# Substitutions in a minibinder against a rhamnogalacturonan lyase domain-containing protein

The starting design was a 66-residue minibinder modelled with its first three strands against strands and loops of a bacterial rhamnogalacturonan lyase domain-containing protein. All structures and binding outcomes described here were computed, and none was measured.

Target sequence, possibly one domain of the full protein: MQSKPSLLAWITCDGVHLDPASGKHTILGVFSNIKARSFPVTHPYMVWFLTLTDVQPGTHRIRMSMGLNPANPVELIAREFESQSPLHRINLINELRNLRFDQPGDYAIVIEVDDDPILATNLTVT

Starting binder sequence: MIEAKLFENNKGEYVVVVKLKNGAKVLPVINDRFAAEVEDPDGRRWLVTAVRSGDVITLRVEFLSQ

Predicted structure:
């Protein structure tokens, strides 16, 4: 039985630095919620850092959706990535610029690999 | 035919993600018994149920009408 992709980490943060000498990532400013003084608000920049495993070799597609209405989350990011082996851990650095929040609440988050959901959770904005 | 998957969110709440051709819908599981109707992009209606019995949650997807 072929393994299906697993999400080991989904981290929301202010940024990620890649050290060119070592290839290591430094995750900066990890947060679990967003605070705003007023709404609507545009959040100028954040990163969603993801770690995947159990991904079969080849080209895959990841999709990330968010919405205050969980019945209809809106796609934020869709992109391809490569796997060399299901035993490898794959770090995906996903920059989100000018993300608009029209009101406070628990925004539903859905992450899919190859159209198959692997995470359903929330991001709280207050 | 639609597919449904069960997840536990970061608040410890169970949600059902219904996979549709035009995207996913997230349905909260508020009680030990949950049922919601879902319409797919072709206009077909489906009943999604989730029933918790102890540590086991059973999901069912049943066709209703078109």
């Amino acid at each position: 039985m072929q393994s299906k992709p697993s999400l080991l980490a989904w981290i929301t943060c202010d940024g990620v630095h890649l050290d060119p000498a070592s290839g290591k990532h430094t995750i900066l400013g990890v947060f679990s919620n967003i605070k705003a003084r007023s709404f609507p608000v545009t959040h100028p920049y954040m990163v969603w850092f993801l770690t995947l495993t159990d991904v079969q070799p080849g080209t895959h597609r990841i999709r990330m959706s968010m919405g205050l209405n969980p019945a209809n989350p809106v796609e934020l990011i869709a992109r391809e990535f490569e796997s060399q082996s299901p035993l490898h851990r794959i770090n995906l650095i996903n920059e989100l610029r000018n993300l608009r929040f029209d009101q406070p609440g628990d925004y539903a988050i859905v992450i899919e690999v190859d159209d198959d959901p692997i995470l359903a959770t929330n991001l709280t904005v207050t | 035919m639609i597919e449904a998957k069960l997840f536990e969110n970061n608040k410890g709440e169970y949600v059902v993600v219904v996979k549709l051709k035009n995207g996913a819908k997230v349905l909260p599981v508020i009680n030990d018994r949950f049922a919601a109707e879902v319409e797919d992009p072709d206009g077909r209606r489906w009943l999604v149920t989730a029933v918790r019995s102890g540590d086991v949650i059973t999901l069912r997807v049943e066709f209703l009408s078109q």

The binder's first strand and following loop ran along target residues Asp116 to Asn122. Binder Phe7 occupied the nonpolar middle of this stretch, Asn9 and Asn10 met its polar end, and Lys5 and Lys11 formed salt bridges on either side. Binder Val17 and Lys19 added contacts from the second strand, while Lys25 and Val26 in the third lay against the target loop containing Pro70 and Ala71.

Each candidate was compared with the parent sequence, meaning the best design up to that point.

## p.Lys25Tyr

Binder Lys25, in the third strand, rested against target Ala71. Replacing it with tyrosine reduced predicted binding, and lysine was kept. The candidate could not be placed reliably on the target, so its contacts were unknown. A rigid ring may have been harder to fit beside this loop than a flexible lysine.

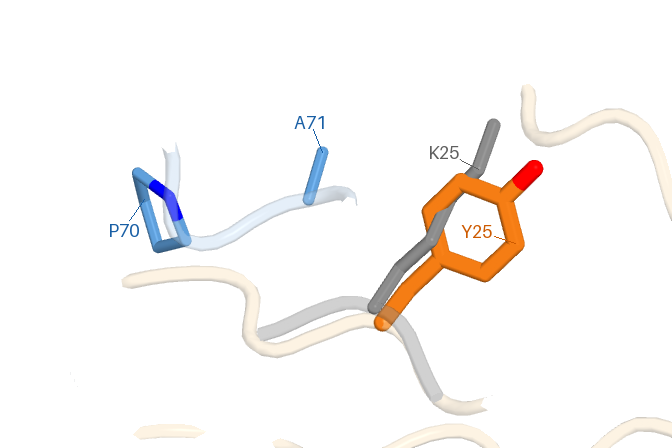
Binder p.Lys25Tyr beside target Pro70 and Ala71, with the old side chain in gray, the new one in orange and target residues in blue. Throughout, dashed lines are the polar contacts of just the one model drawn; the discussion ignores those that don't recur across predictions.

## p.Glu8Phe

This substitution put an aromatic ring in place of binder Glu8, a first-strand residue that only grazed target Ala120. Predicted binding was essentially unchanged, and the parent sequence stood. Phenylalanine remained just as peripheral, which probably explained the indifference. Binder Lys11 gained packing against target Asp106 and Asn122, without evident benefit.

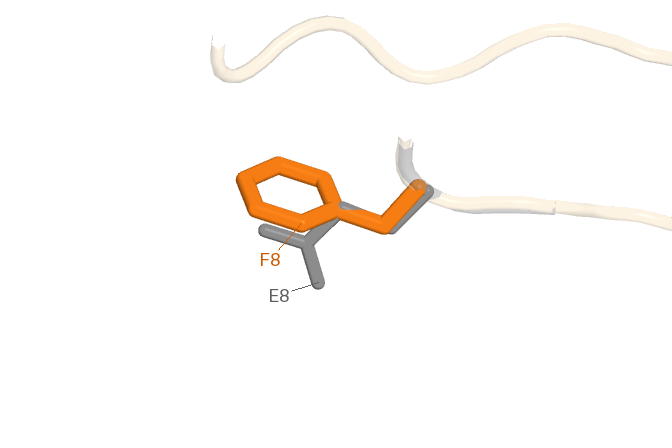
Binder p.Glu8Phe, with no target residue near enough to be drawn.

## p.Phe7Met

Binder Phe7, in the first strand, lay across target Pro117, Ile118, Leu119 and Ala120. Methionine here was disfavored by the calculation and was not retained. No dependable bound arrangement emerged. The broad, flat ring plausibly covered this nonpolar stretch better than a narrow, flexible side chain could.

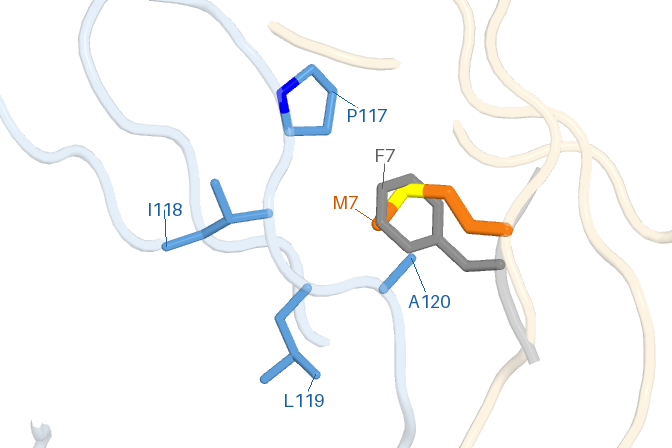
Binder p.Phe7Met with target Pro117, Ile118, Leu119 and Ala120.

## p.Ala24Val

In the third strand, binder Ala24 made only glancing contact with target Ala71, Pro73, Val110 and Glu112. Predicted binding improved with valine, and this candidate became the parent sequence.

Val24 packed against target Pro73 and Val110, suggesting that its extra methyl groups filled nonpolar space that alanine had left open. Elsewhere, binder Lys19 gained a salt bridge with target Asp115, and binder Lys25 a hydrogen bond to the backbone of target Ala71.

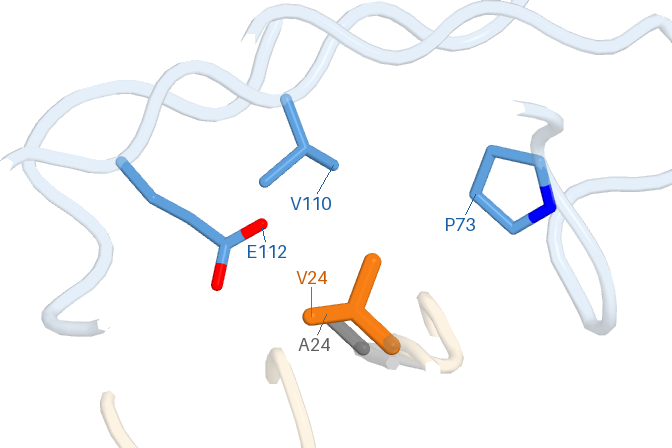
Binder p.Ala24Val with target Pro73, Val110 and Glu112.

## p.Lys5Tyr

From the first strand, binder Lys5 formed a salt bridge with target Asp116 and a hydrogen bond to the backbone of target Pro117. Tyrosine was expected to hurt binding and was set aside.

It hydrogen-bonded to Asp116 and leaned on Pro117, while binder Lys25 lost its hydrogen bond to target Ala71. A neutral hydroxyl was probably a poorer partner for the aspartate than a positive charge.

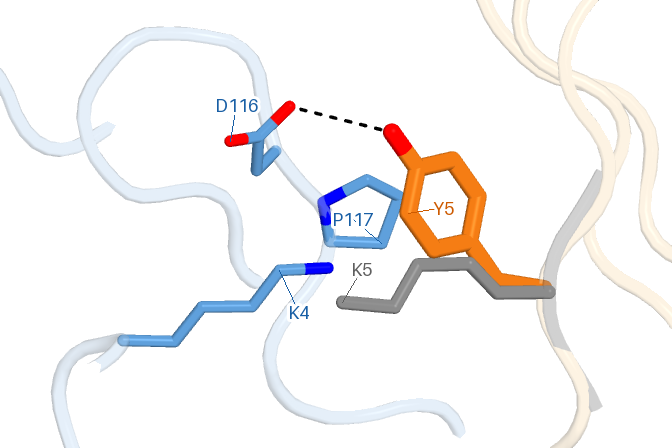
Binder p.Lys5Tyr with target Lys4, Asp116 and Pro117.

## p.Val26Asn

Binder Val26, in the third strand, sat against target Pro70, and their backbones shared a hydrogen bond. Asparagine sharply reduced predicted binding, so valine stayed. The model gave no trustworthy placement for this candidate. A polar amide may have been a poor substitute for valine's compact, nonpolar fit against the proline ring.

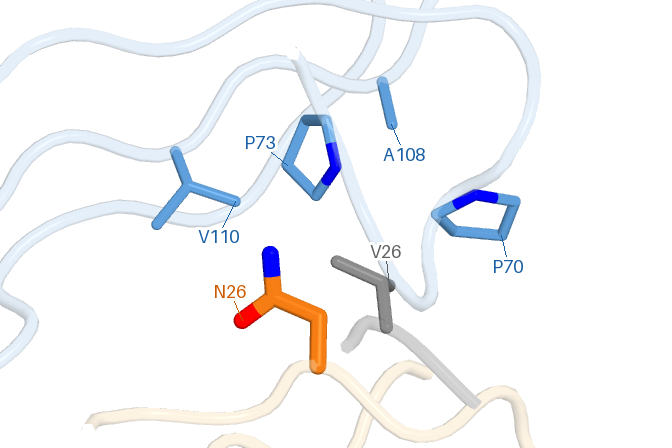
Binder p.Val26Asn with target Pro70, Pro73, Ala108 and Val110.

## p.Asn31Asp

Binder Asn31 lay in a loop and had no persistent contact with the target. Changing it to aspartate left predicted binding about the same, and the substitution was not carried forward. Aspartate also stayed clear of the target, where its added negative charge presumably mattered little.

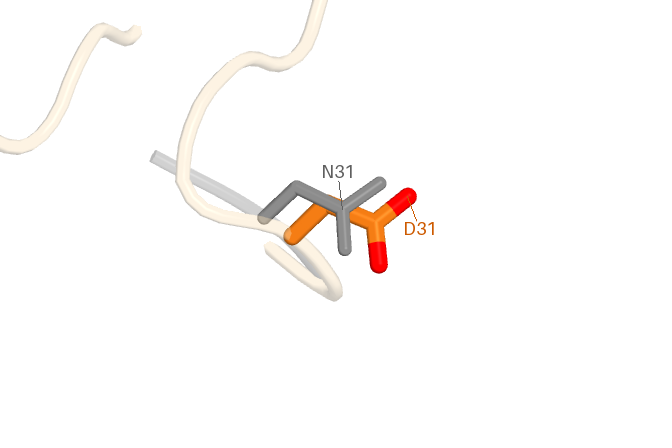
Binder p.Asn31Asp, with no target residue close enough to show.

## p.Asn9Ser

Binder Asn9, in the first strand, packed against target Thr121. The calculation strongly disfavored serine, and the parent sequence was retained. The position of the binder became uncertain, leaving no contacts to inspect. Serine is polar like asparagine but shorter, so lost reach toward Thr121 was one possible cause.

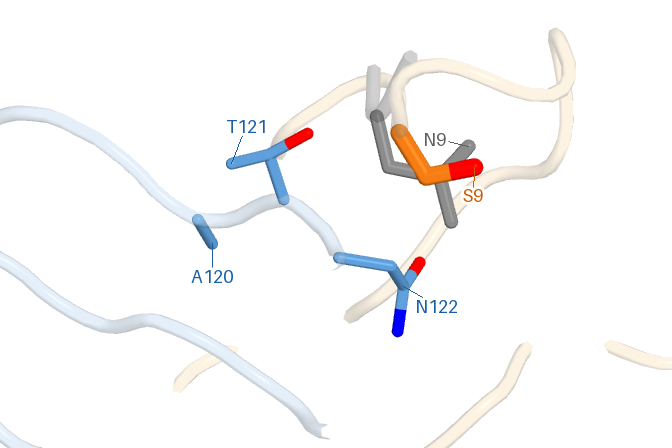
Binder p.Asn9Ser with target Ala120, Thr121 and Asn122.

## p.Val26Phe

Phenylalanine replaced binder Val26, which met target Pro70 through both packing and a backbone hydrogen bond. The change was expected to hurt binding severely and was dropped. No reliable complex was obtained. Taken with the asparagine result, this suggested a need for limited size as well as nonpolar character, since a large ring could force the backbones apart.

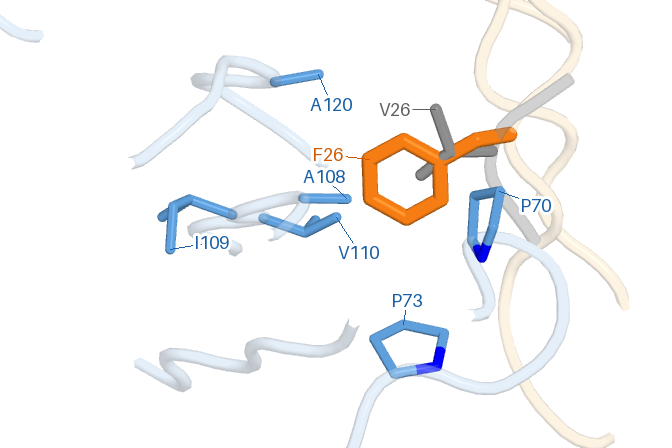
Binder p.Val26Phe with target Pro70, Pro73, Ala108, Ile109, Val110 and Ala120.

## p.Phe34Leu

Binder Phe34 belonged to the fourth strand and did not consistently touch the target. Leucine was favored by the calculation and joined Val24 in the parent sequence. It made no lasting target contact either, so the interface did not explain the gain. An effect on the binder's own packing was possible but unconfirmed.

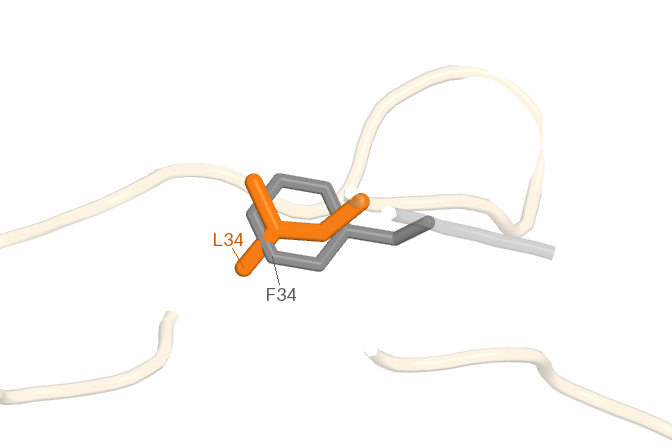
Binder p.Phe34Leu, with no target residue within drawing distance.

## p.Phe7Val

This candidate placed valine where binder Phe7 spanned target Pro117 through Ala120. Predicted binding was greatly reduced, and phenylalanine remained. The calculation could not settle on how the candidate sat. Valine is hydrophobic and suits strands, but it was probably too short to cover the surface beneath the ring.

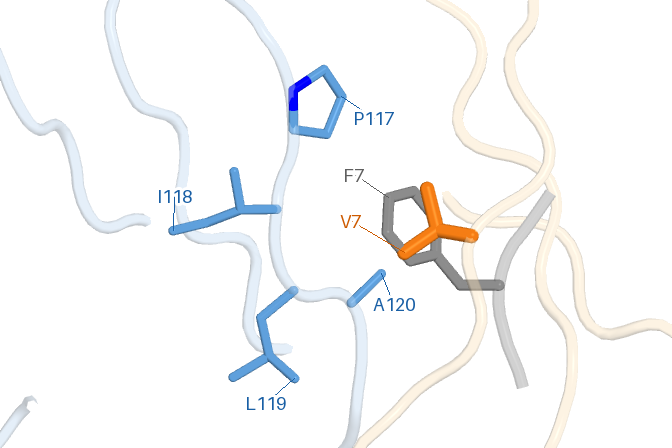
Binder p.Phe7Val with target Pro117, Ile118, Leu119 and Ala120.

## p.Val17Tyr

Binder Val17 reached from the second strand to target Pro117, which binder Phe7 also touched. Tyrosine was heavily disfavored by the calculation and was not kept. Without a credible bound structure the cause was uncertain, though a bulky ring may have crowded a spot that valine already filled.

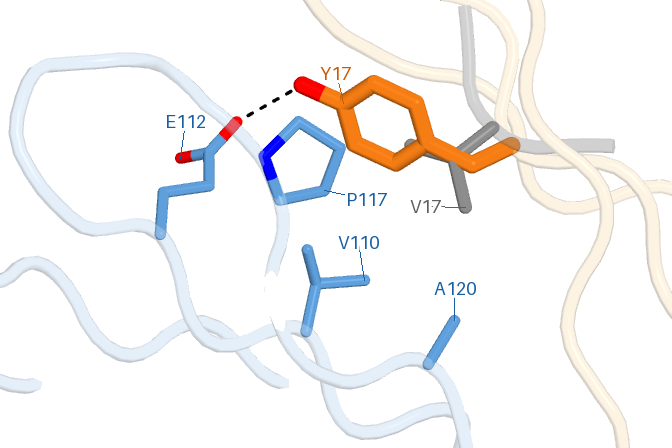
Binder p.Val17Tyr with target Val110, Glu112, Pro117 and Ala120.

## p.Val26Leu

Leucine added one carbon to binder Val26, the packing and backbone partner of target Pro70. Predicted binding was reduced, and valine again stayed.

Leu26 preserved both interactions with Pro70 and also reached target Pro73 and Val110, so lost contacts were not the explanation. Valine's short, beta-branched shape may have supported the strand and fitted the space better than any of its replacements.

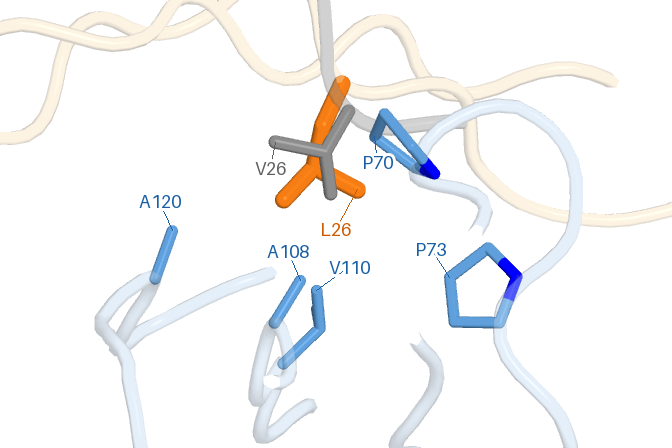
Binder p.Val26Leu with target Pro70, Pro73, Ala108, Val110 and Ala120.

## p.Asn10Gly

Binder Asn10, in the loop after the first strand, hydrogen-bonded to target Thr121 through both backbone and side chain. It also packed against target Asn122 and bonded to that residue's backbone. With glycine, predicted binding fell steeply, and the parent sequence stood.

Gly10 merely brushed Thr121, and binder Asn9 lost its packing there too. Removing the amide and loosening the loop probably undid this polar network.

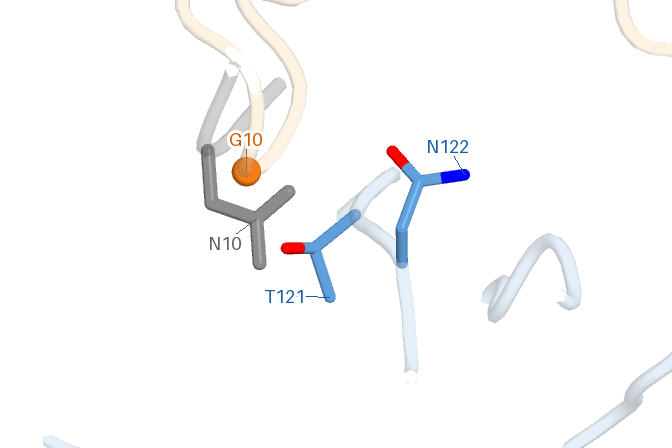
Binder p.Asn10Gly with target Thr121 and Asn122.

## p.Phe7Met with Val24 and Leu34 present

Methionine again replaced binder Phe7 over target Pro117 to Ala120, now in the updated parent sequence. It was expected to hurt binding here too and was not adopted.

This time its contacts could be read, and Met7 touched the same residues as phenylalanine. Packing against target Thr121 shifted from binder Asn9 to Asn10. The ring's area and rigidity seemed to offer more than simply reaching those residues.

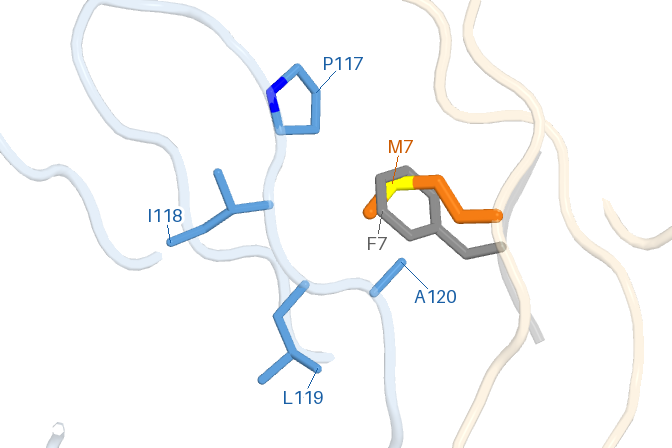
Binder p.Phe7Met alongside target Pro117, Ile118, Leu119 and Ala120.

## p.Lys11Tyr

Binder Lys11, a loop residue, formed a salt bridge with target Asp106. Tyrosine caused a large reduction in predicted binding, so lysine was retained.

Tyr11 hydrogen-bonded to target Asp106 and Thr124 and packed against Asp106 and Asn122. As at binder position 5, neutral contacts apparently failed to make up for a lost charge pair.

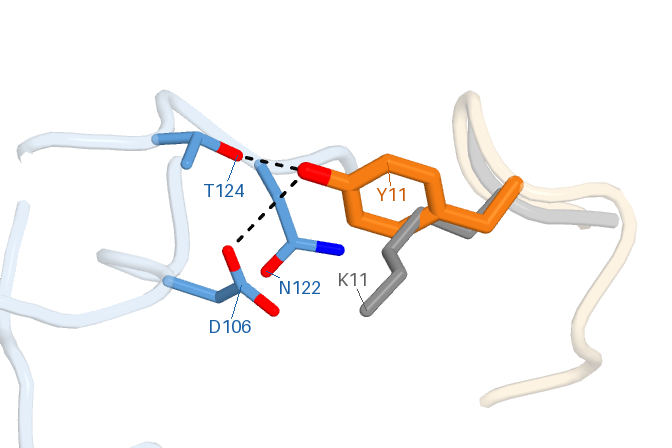
Binder p.Lys11Tyr with target Asp106, Asn122 and Thr124.

## p.Glu3Arg

This substitution reversed the charge of binder Glu3, a first-strand residue with no stable target contact. It was expected to help binding and entered the parent sequence.

Arg3 donated a hydrogen bond to the backbone of target Asp115. Its length likely made that possible, and a positive charge may also have suited the acidic surroundings of target Asp115 and Asp116, although Arg3 formed no salt bridge.

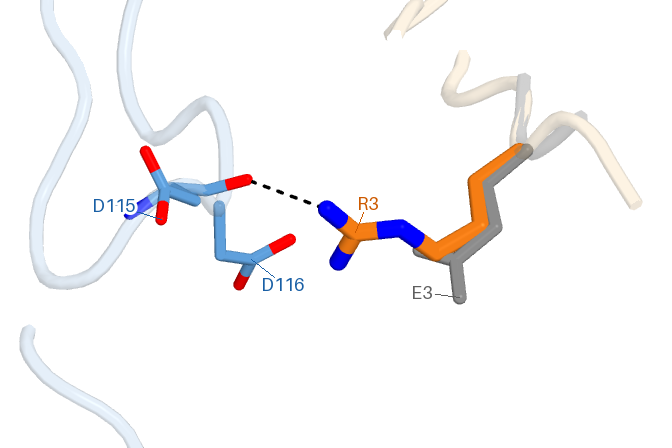
Binder p.Glu3Arg with target Asp115 and Asp116.

## p.Lys19His

In the parent sequence, second-strand binder Lys19 packed against target Glu112 and Asp115 and formed salt bridges with both, while lying near the positive target Arg63. The calculation strongly disfavored histidine, and lysine was kept.

His19 hydrogen-bonded to Glu112 and touched Asp115, but the salt bridges were gone. Losing them to a shorter, mostly neutral side chain probably outweighed any relief of repulsion from Arg63.

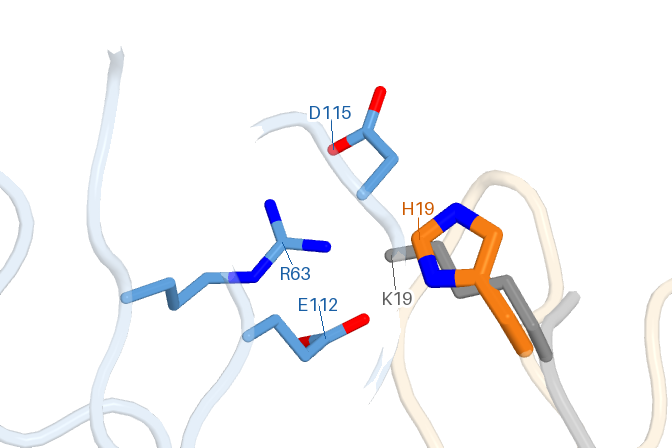
Binder p.Lys19His with target Arg63, Glu112 and Asp115.

## p.Glu3Arg + p.Ala24Val + p.Phe34Leu

The best design combined these three substitutions. Its predicted binding was greatly improved over the starting design, and its interface was modelled with confidence.

Final binder sequence: MIRAKLFENNKGEYVVVVKLKNGVKVLPVINDRLAAEVEDPDGRRWLVTAVRSGDVITLRVEFLSQ

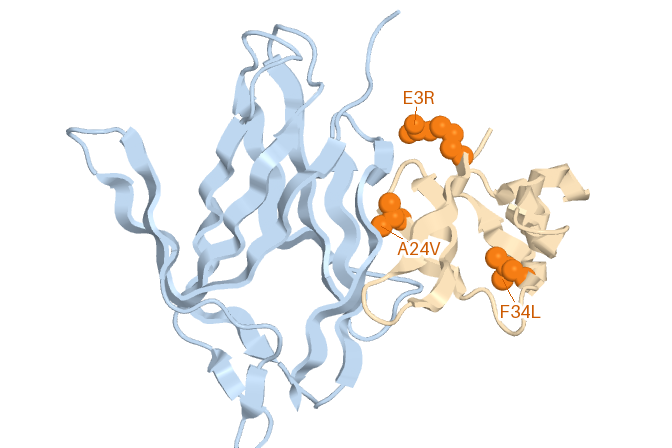
The whole final complex, with the target in pale blue, the binder in pale orange and the side chains changed by p.Glu3Arg + p.Ala24Val + p.Phe34Leu as orange spheres.

## What the predictions favored against this target

The predictions favored a closely fitted nonpolar center. Binder position 7 did best with phenylalanine over target Pro117 to Ala120. Compact valines suited binder position 17 against target Pro117, position 24 against target Pro73 and Val110, and position 26 against target Pro70, where the backbones also hydrogen-bonded.

Around that center, they favored long, positive side chains facing the target's acidic residues: binder Lys5 at Asp116, Lys11 at Asp106, Lys19 at Glu112 and Asp115, and Arg3 at the Asp115 backbone. Binder Asn9 and Asn10 suited target Thr121 and Asn122, and binder Lys25 was preferred to tyrosine beside target Ala71. Binder Leu34 was favored for reasons the contacts did not reveal.

The changes to avoid, by these predictions, were exchanging interface lysines for neutral rings, shortening binder Asn9 or Asn10, replacing the Phe7 ring with a smaller or more flexible side chain, enlarging Val17 or Val26, and making position 26 polar. Touching more of the target was not enough when shape or charge appeared less well matched.